Q: The target is acylphosphatase: MKKRLEAKVYGRVQVVMFRDFTQRNARKLGLTGFARNETDGTVWVVAEGEEEKLKLLLAKLNRGPMFARVEEVEIEWKEPSGKFRDFAIEYAN

The starting binder is a nanobody, numbered sequentially along its chain: QLQLVESGGGLVQAGGSMRLSCAASRNFTFLVVGWHRQAPGKQRELVAKIVEGELIYADSVKGRFTISRDNTKNTVYLQMNSLKVEDTAVYYCAALSPEDLKRYWGQGTQVTVSS

In silico complex, binder last:
């Protein structure tokens, strides 16, 4: 069943290759969407795809890459837009 | 509906030890389970968590605290050794359920470390 995961990732999560980590894992899982650094120091993640694959991505987000420290991941589940064709790294502004 | 119940908090002298328990209301696999704490006037912070079988600790507690899990009792533990006054906080158990994809928090248990 296709779903949309929206996640706000708190912690030491910028300048530690977090968006690259997220993109690699999302692509392996066949998920589409994007990851973006936010001005408040968080990483914003939007992912769409199969619910079971989104659960796996969520576990990866809670772990983070080697030099990250993920303090918290706030999540929302929504209906997929169906408009993403890839998983991209986006930039604020 | 998942419920998390912490126990084991209380008053302890600096240098002492204490074990916190977090019992889940039913048996299931957590995506993430762990402990956070909030000291007066401070933001809630991660203490320790289990993710994909990996144990992750805050730098301030490494070597002193150990998180563990007993699947037969649906219970997660936090063993706290060499306690310091700065460990004084309300400790919360938190878990991410794979079944309903929601994050659950316990009510919290007070840990007070006296000098």
């Amino acid at each position: 069943m296709k779903k949309r995961l929206e996640a706000k990732v708190y912690g030491r999560v910028q300048v530690v290759m977090f968006r690259d980590f997220t993109q690699r894992n999302a692509r392996k899982l066949g998920l589409t969407g994007f990851a973006r650094n936010e001005t408040d120091g968080t990483v914003w993640v939007v992912a769409e795809g199969e619910e079971e694959k989104l659960k796996l991505l969520l576990a990866k987000l809670n772990r983070g890459p080697m030099f990250a420290r993920v303090e918290e991941v706030e999540i929302e589940w929504k209906e997929p837009s169906g408009k993403f064709r890839d998983f991209a790294i986006e930039y604020a502004n | 509906q998942l419920q998390l119940v912490e126990s084991g908090g209380g008053l302890v002298q600096a240098g002492g030890s204490m074990r916190l328990s977090c019992a889940a209301s039913r048996n299931f696999t957590f995506l993430v389970v762990g402990w956070h704490r909030q000291a007066p006037g401070k933001q809630r912070e991660l203490v320790a968590k289990i993710v994909e079988g990996e144990l992750i600790y805050a730098d301030s507690v490494k070597g002193r605290f150990t998180i563990s899990r007993d699947n037969t009792k649906n219970t997660v533990y936090l063993q706290m050794n060499s306690l310091k006054v700065e460990d004084t906080a309300v400790y919360y158990c938190a878990a991410l359920s794979p079944e309903d994809l929601k994050r659950y928090w316990g009510q919290g248990t007070q840990v007070t470390v006296s000098s």

A: Every structure and outcome here is a computer prediction, with nothing measured in a lab.

Q: The first step is P98Y, in the binder's CDR3 loop, where proline makes a backbone hydrogen bond to the target's K55. Is that a gain or a loss for binding?

A: A large predicted gain, so P98Y is carried forward. Tyrosine keeps the backbone bond, rests against K55 and hydrogen-bonds to the target's E52. Binder L31 also comes into contact with target L58. The ring and hydroxyl probably engage this helix in ways proline cannot.

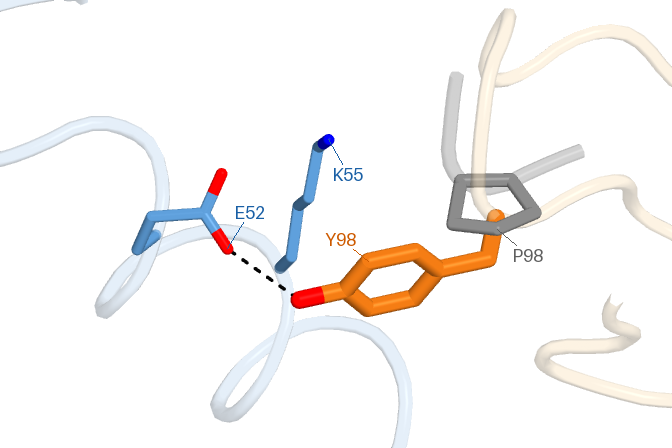
P98Y is shown with the old side chain in gray, the new one in orange, and target E52 and K55 in blue. Only one of the repeated predictions is pictured each time, with dashes for its possible hydrogen bonds; the text follows the consensus of the predictions, so the two can differ.

Q: L101, also in CDR3, lies against target K55 and W77. How does L101F rank against the best design so far?

A: Far below it in predicted binding, so leucine stays. The variant cannot be placed reliably on the target, leaving no new contacts to interpret. A rigid ring may fit poorly in the space leucine occupies.

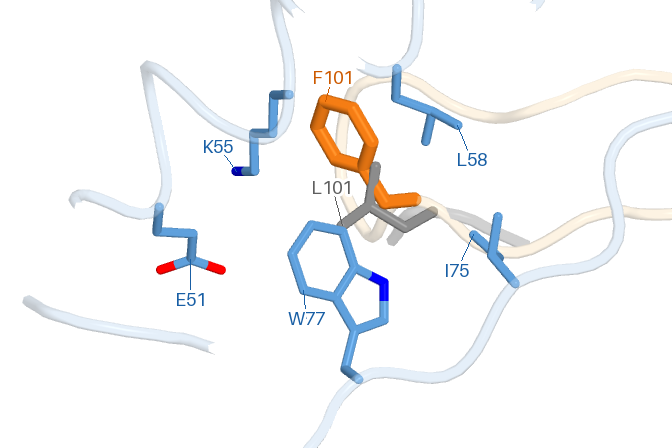
L101F is shown with target E51, K55, L58, I75 and W77.

Q: In the binder's CDR1, V32 touches target N62. Is V32L likely to gain or lose affinity?

A: It is predicted to lose affinity. Leucine still touches N62, so the contacts alone don't explain the loss. Possibly the space suits a side chain as short as valine.

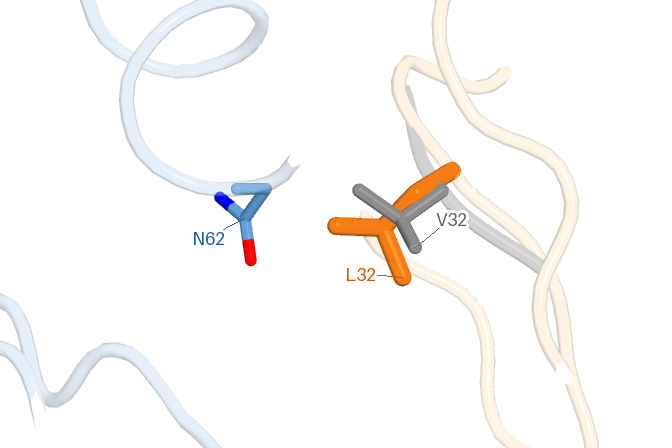
V32L is shown beside target N62.

Q: V51, in CDR2, sits against A59 and R63 on the target's helix. Would V51A hurt how the binder sticks?

A: Yes, it's predicted to hurt. Alanine touches N62 and R63 but no longer A59. Elsewhere, binder L46 loses its backbone hydrogen bond to target E71, and binder E54 its salt bridge to R63. Valine's extra bulk may seat the binder so that those bonds can form.

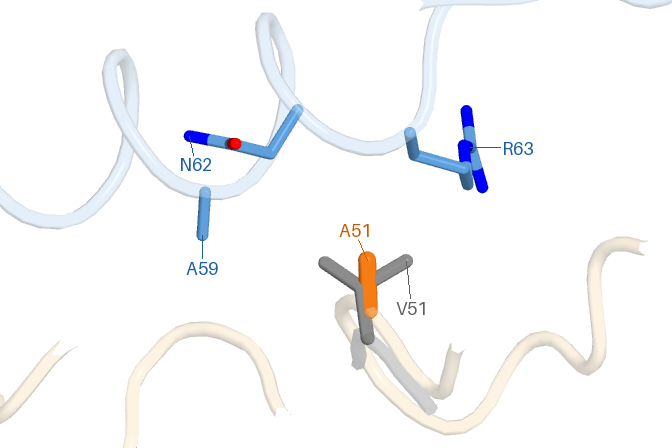
V51A is shown with target A59, N62 and R63.

Q: The binder's own E52, in CDR2, touches target A59 and K60 and forms salt bridges with K60 and R63. Does E52S tighten or loosen the complex?

A: It loosens the modelled complex. Serine only grazes A59, both salt bridges go, and binder V51 loses its contact with A59. This positive patch seems to favor glutamate's charge and reach.

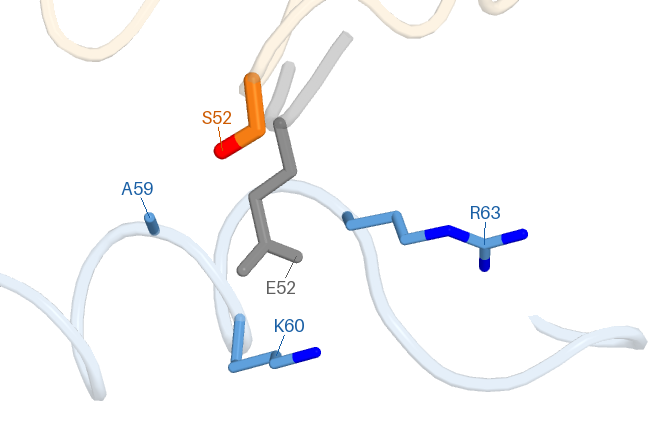
Binder edit E52S is shown with target A59, K60 and R63.

Q: Nearby in CDR2, E54 leans on target R63 and forms a salt bridge with it. Would E54D bind any differently from the best design so far?

A: Essentially no differently, by prediction, and glutamate stays. Aspartate, one carbon shorter, gives up the packing but keeps the salt bridge. That suggests the charge pairing matters more here than length.

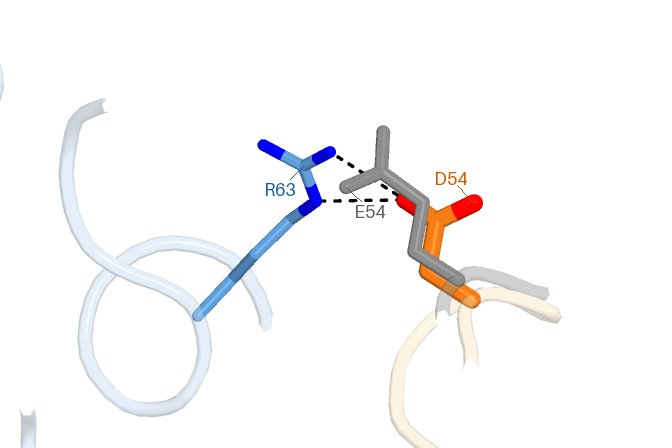
E54D is shown beside target R63.

Q: Back in CDR3, L101D puts an acid in place of the leucine that touches target K55 and W77. Is it a gain or a loss?

A: A predicted loss. Aspartate forms a salt bridge with K55 and still touches W77, but sits near the target's negatively charged E51. Binder L31 loses contact with target L58, and Y98 loses its hydrogen bond to target E52. Repulsion may offset the new bridge. Since phenylalanine also fares badly, this site seems to prefer a flexible, nonpolar side chain of moderate size.

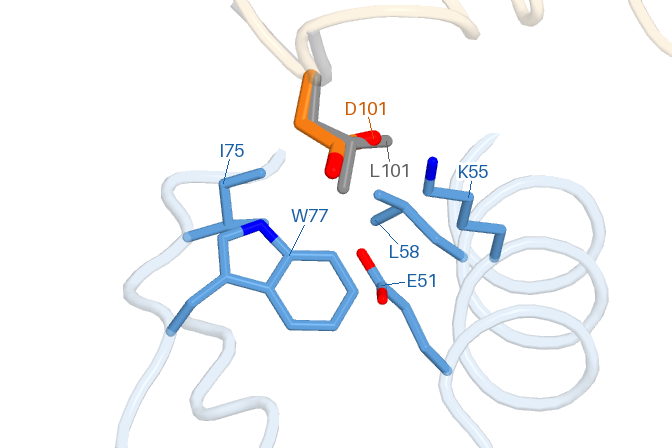
L101D is shown among target E51, K55, L58, I75 and W77.

Q: Binder Y98 hydrogen-bonds to target E52 and holds K55 through packing and a backbone bond. Where does Y98K rank against the best design so far?

A: Below it in predicted binding. Lysine makes only glancing contact with K55. In CDR2, V51 loses contact with target R63, and binder E52 loses its packing and salt bridge with K60. Lysine probably cannot replace the ring's broad surface, and its charge may be unwelcome beside K55.

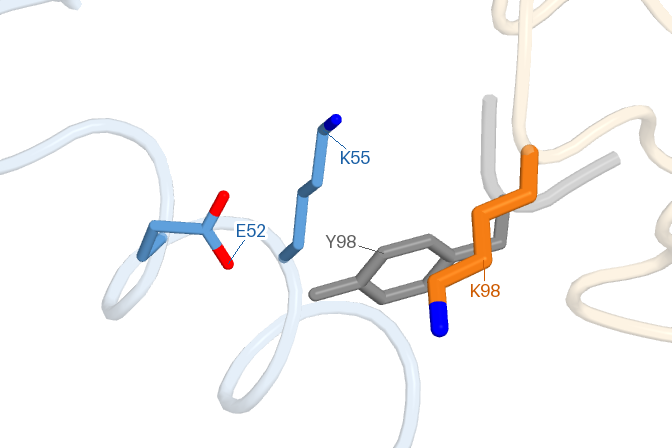
Y98K is shown with target E52 and K55.

Q: K49, in CDR2, hydrogen-bonds to the backbone of target N62 and V70. Should K49S gain or lose affinity?

A: It is expected to lose a great deal, and no dependable bound arrangement emerges. Lysine's long side chain appears to tie the target's helix and a neighboring loop to the binder. Serine is probably too short to reach both.

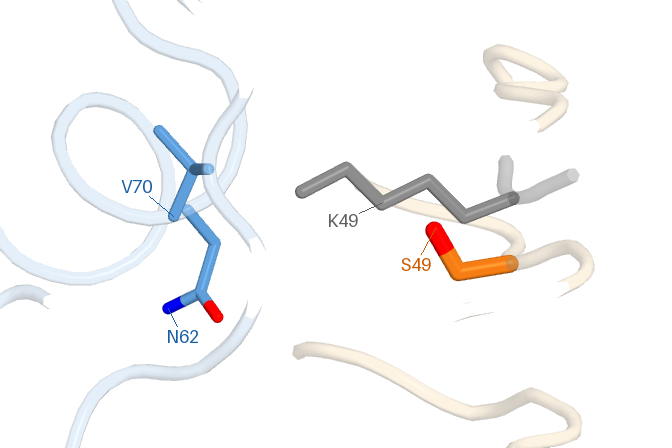
K49S is shown with target N62 and V70.

Q: E99, in CDR3, only brushes target K55. Would E99W hurt binding?

A: No, the prediction shows no real effect, and glutamate stays. Tryptophan also just brushes K55. The position probably lies at the edge of the interface, where even a big change in size and charge matters little.

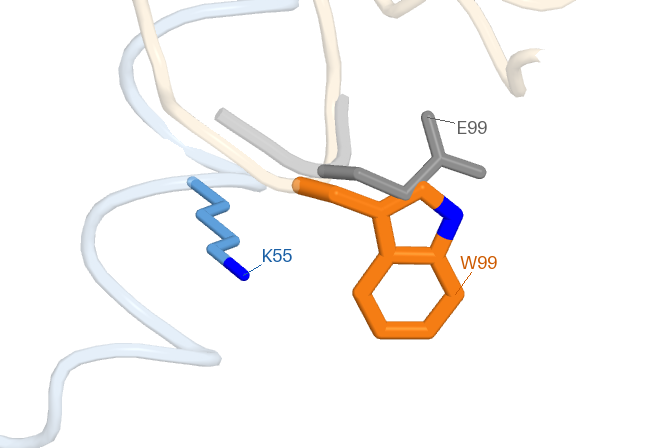
E99W is shown near target K55.

Q: In CDR1, L31 rests on target L58. Does L31F tighten or loosen the complex?

A: It greatly loosens the modelled complex, and the binder's placement becomes too uncertain to read contacts from. Both residues are nonpolar, so the ring's size or shape is the likelier problem.

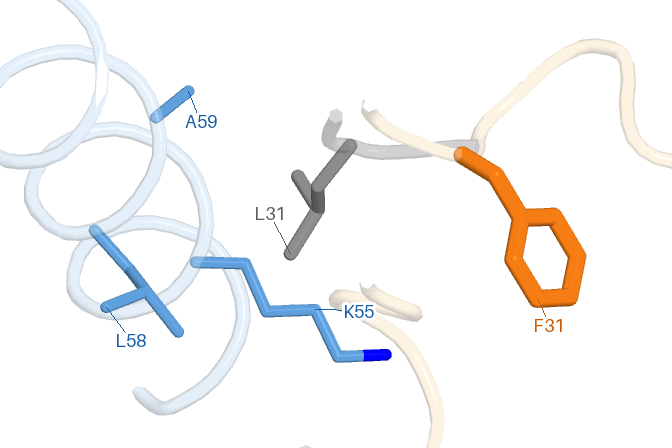
L31F, laid onto the earlier design's pose, is shown with target K55, L58 and A59.

Q: I56, in CDR2, lies against target R63. Would I56E change how strongly the binder holds?

A: Yes, it is predicted to hold more weakly. Although glutamate could in principle pair with arginine, it hardly touches R63 and forms no salt bridge. Isoleucine probably offers a nonpolar surface for the arginine to rest on, and an opposite charge nearby does not replace that.

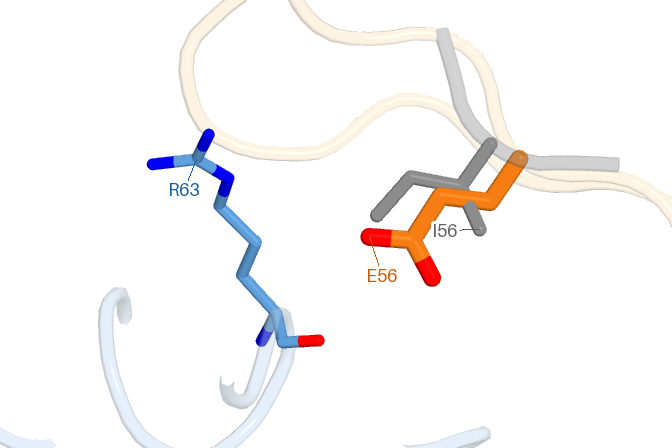
I56E is shown beside target R63.

Q: The next step is L31I, swapping the CDR1 leucine on target L58 for its isomer. Is that a gain or a loss?

A: A predicted gain, and L31I joins P98Y in the best design so far. Isoleucine keeps the L58 contact and adds target A59. Branching closer to the backbone seems to match the helix surface better, without the bulk of phenylalanine.

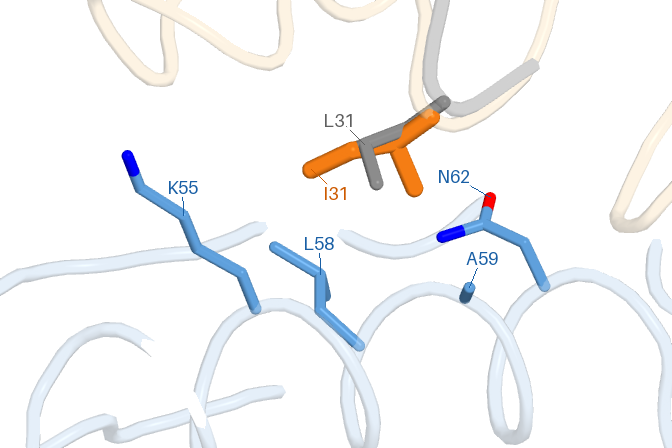
L31I is shown with target K55, L58, A59 and N62.

Q: L96, in CDR3, also touches target L58. How does L96W rank against the best design so far?

A: Below it in predicted binding. Tryptophan keeps L58 and reaches V73 and I75 on a target strand, while binder V51 loses contact with target N62. The large ring may nudge the rest of the binder out of place, so touching more of the target need not help.

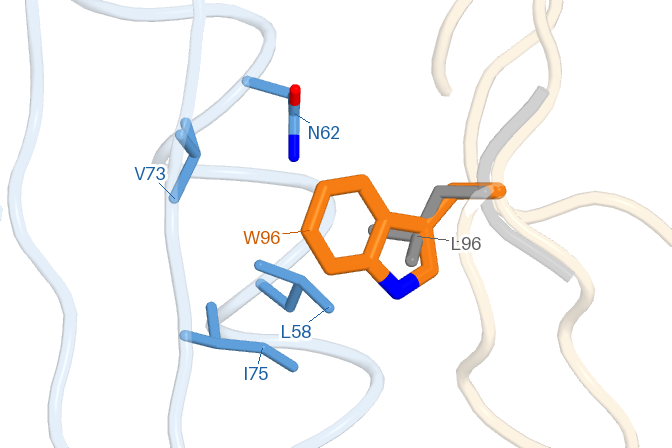
L96W is shown with target L58, N62, V73 and I75.

Q: V32Q puts a polar side chain where the CDR1 valine meets target N62. Is affinity likely to rise or fall?

A: It is predicted to fall sharply, with no trustworthy placement of the binder. Glutamine and leucine are both longer than valine and both do worse, which suggests a tight space. Burying a polar amide may add a further cost.

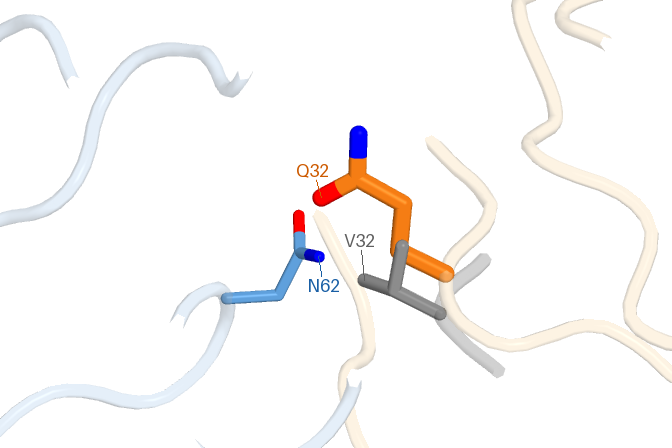
V32Q is shown beside target N62.

Q: Would L96I, changing the CDR3 leucine that rests on target L58, hurt binding?

A: No, it is actually predicted to help, and the edit is kept. Isoleucine contacts target I75 instead of L58. That exchange alone doesn't explain the gain, but isoleucine may fit against the strand without the crowding that tryptophan could cause.

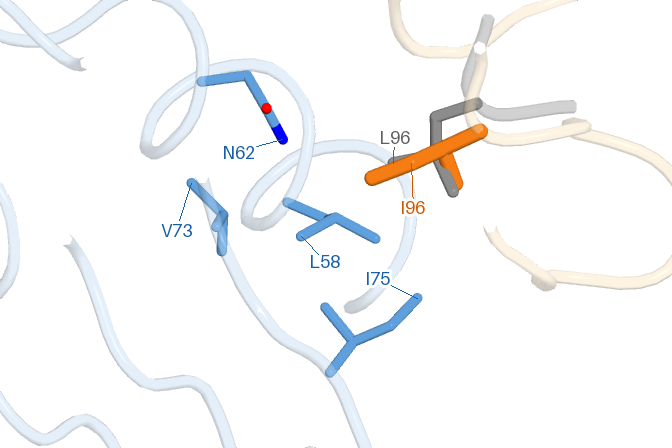
L96I is shown with target L58, N62, V73 and I75.

Q: Which design ranks highest overall?

A: The one carrying L31I/L96I/P98Y. Its predicted binding is far better than the starting design's, and its interface is modelled with confidence. Its sequence is: QLQLVESGGGLVQAGGSMRLSCAASRNFTFIVVGWHRQAPGKQRELVAKIVEGELIYADSVKGRFTISRDNTKNTVYLQMNSLKVEDTAVYYCAAISYEDLKRYWGQGTQVTVSS

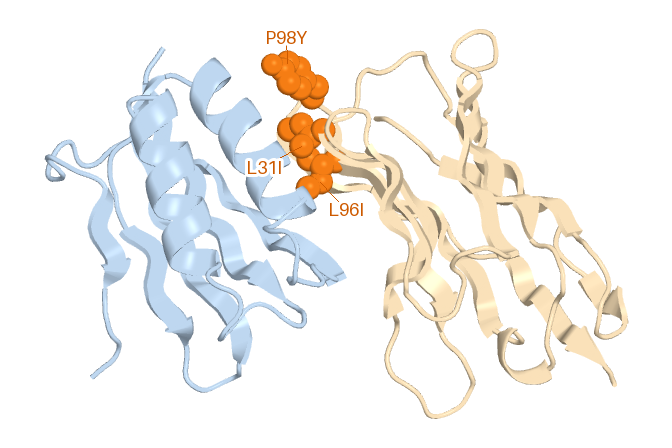
The whole final complex is shown with the target in pale blue, the binder in pale orange, and the side chains of L31I/L96I/P98Y as orange spheres.

Q: What does this target want from a binder?

A: The predictions favor closely fitted, branched nonpolar side chains along the target's helix and neighboring strand. That means isoleucine at binder position 31 against K55, L58 and A59, isoleucine at 96 against I75, and leucine at 101 against E51, K55 and W77. Valines at 32 and 51 and isoleucine at 56 cover the target's A59, N62 and R63.

Among polar contacts, they favor tyrosine at 98 for target E52 and K55, a long lysine at 49 for the backbone of N62 and V70, and acids at 52 and 54 facing K60 and R63, with either acid serving at 54. In the binder's framework, H36 and L46 hydrogen-bond to target E71, while R44 and D59 pair with target E72 and R69, though no step tests these positions.

The predictions argue against aromatic rings at binder positions 31, 96 and 101, longer side chains at 32, and small replacements at 49, 51 and 52. They also disfavor an acid at 56 or 101 and lysine at 98, where the uncharged side chains appear to fit the target better.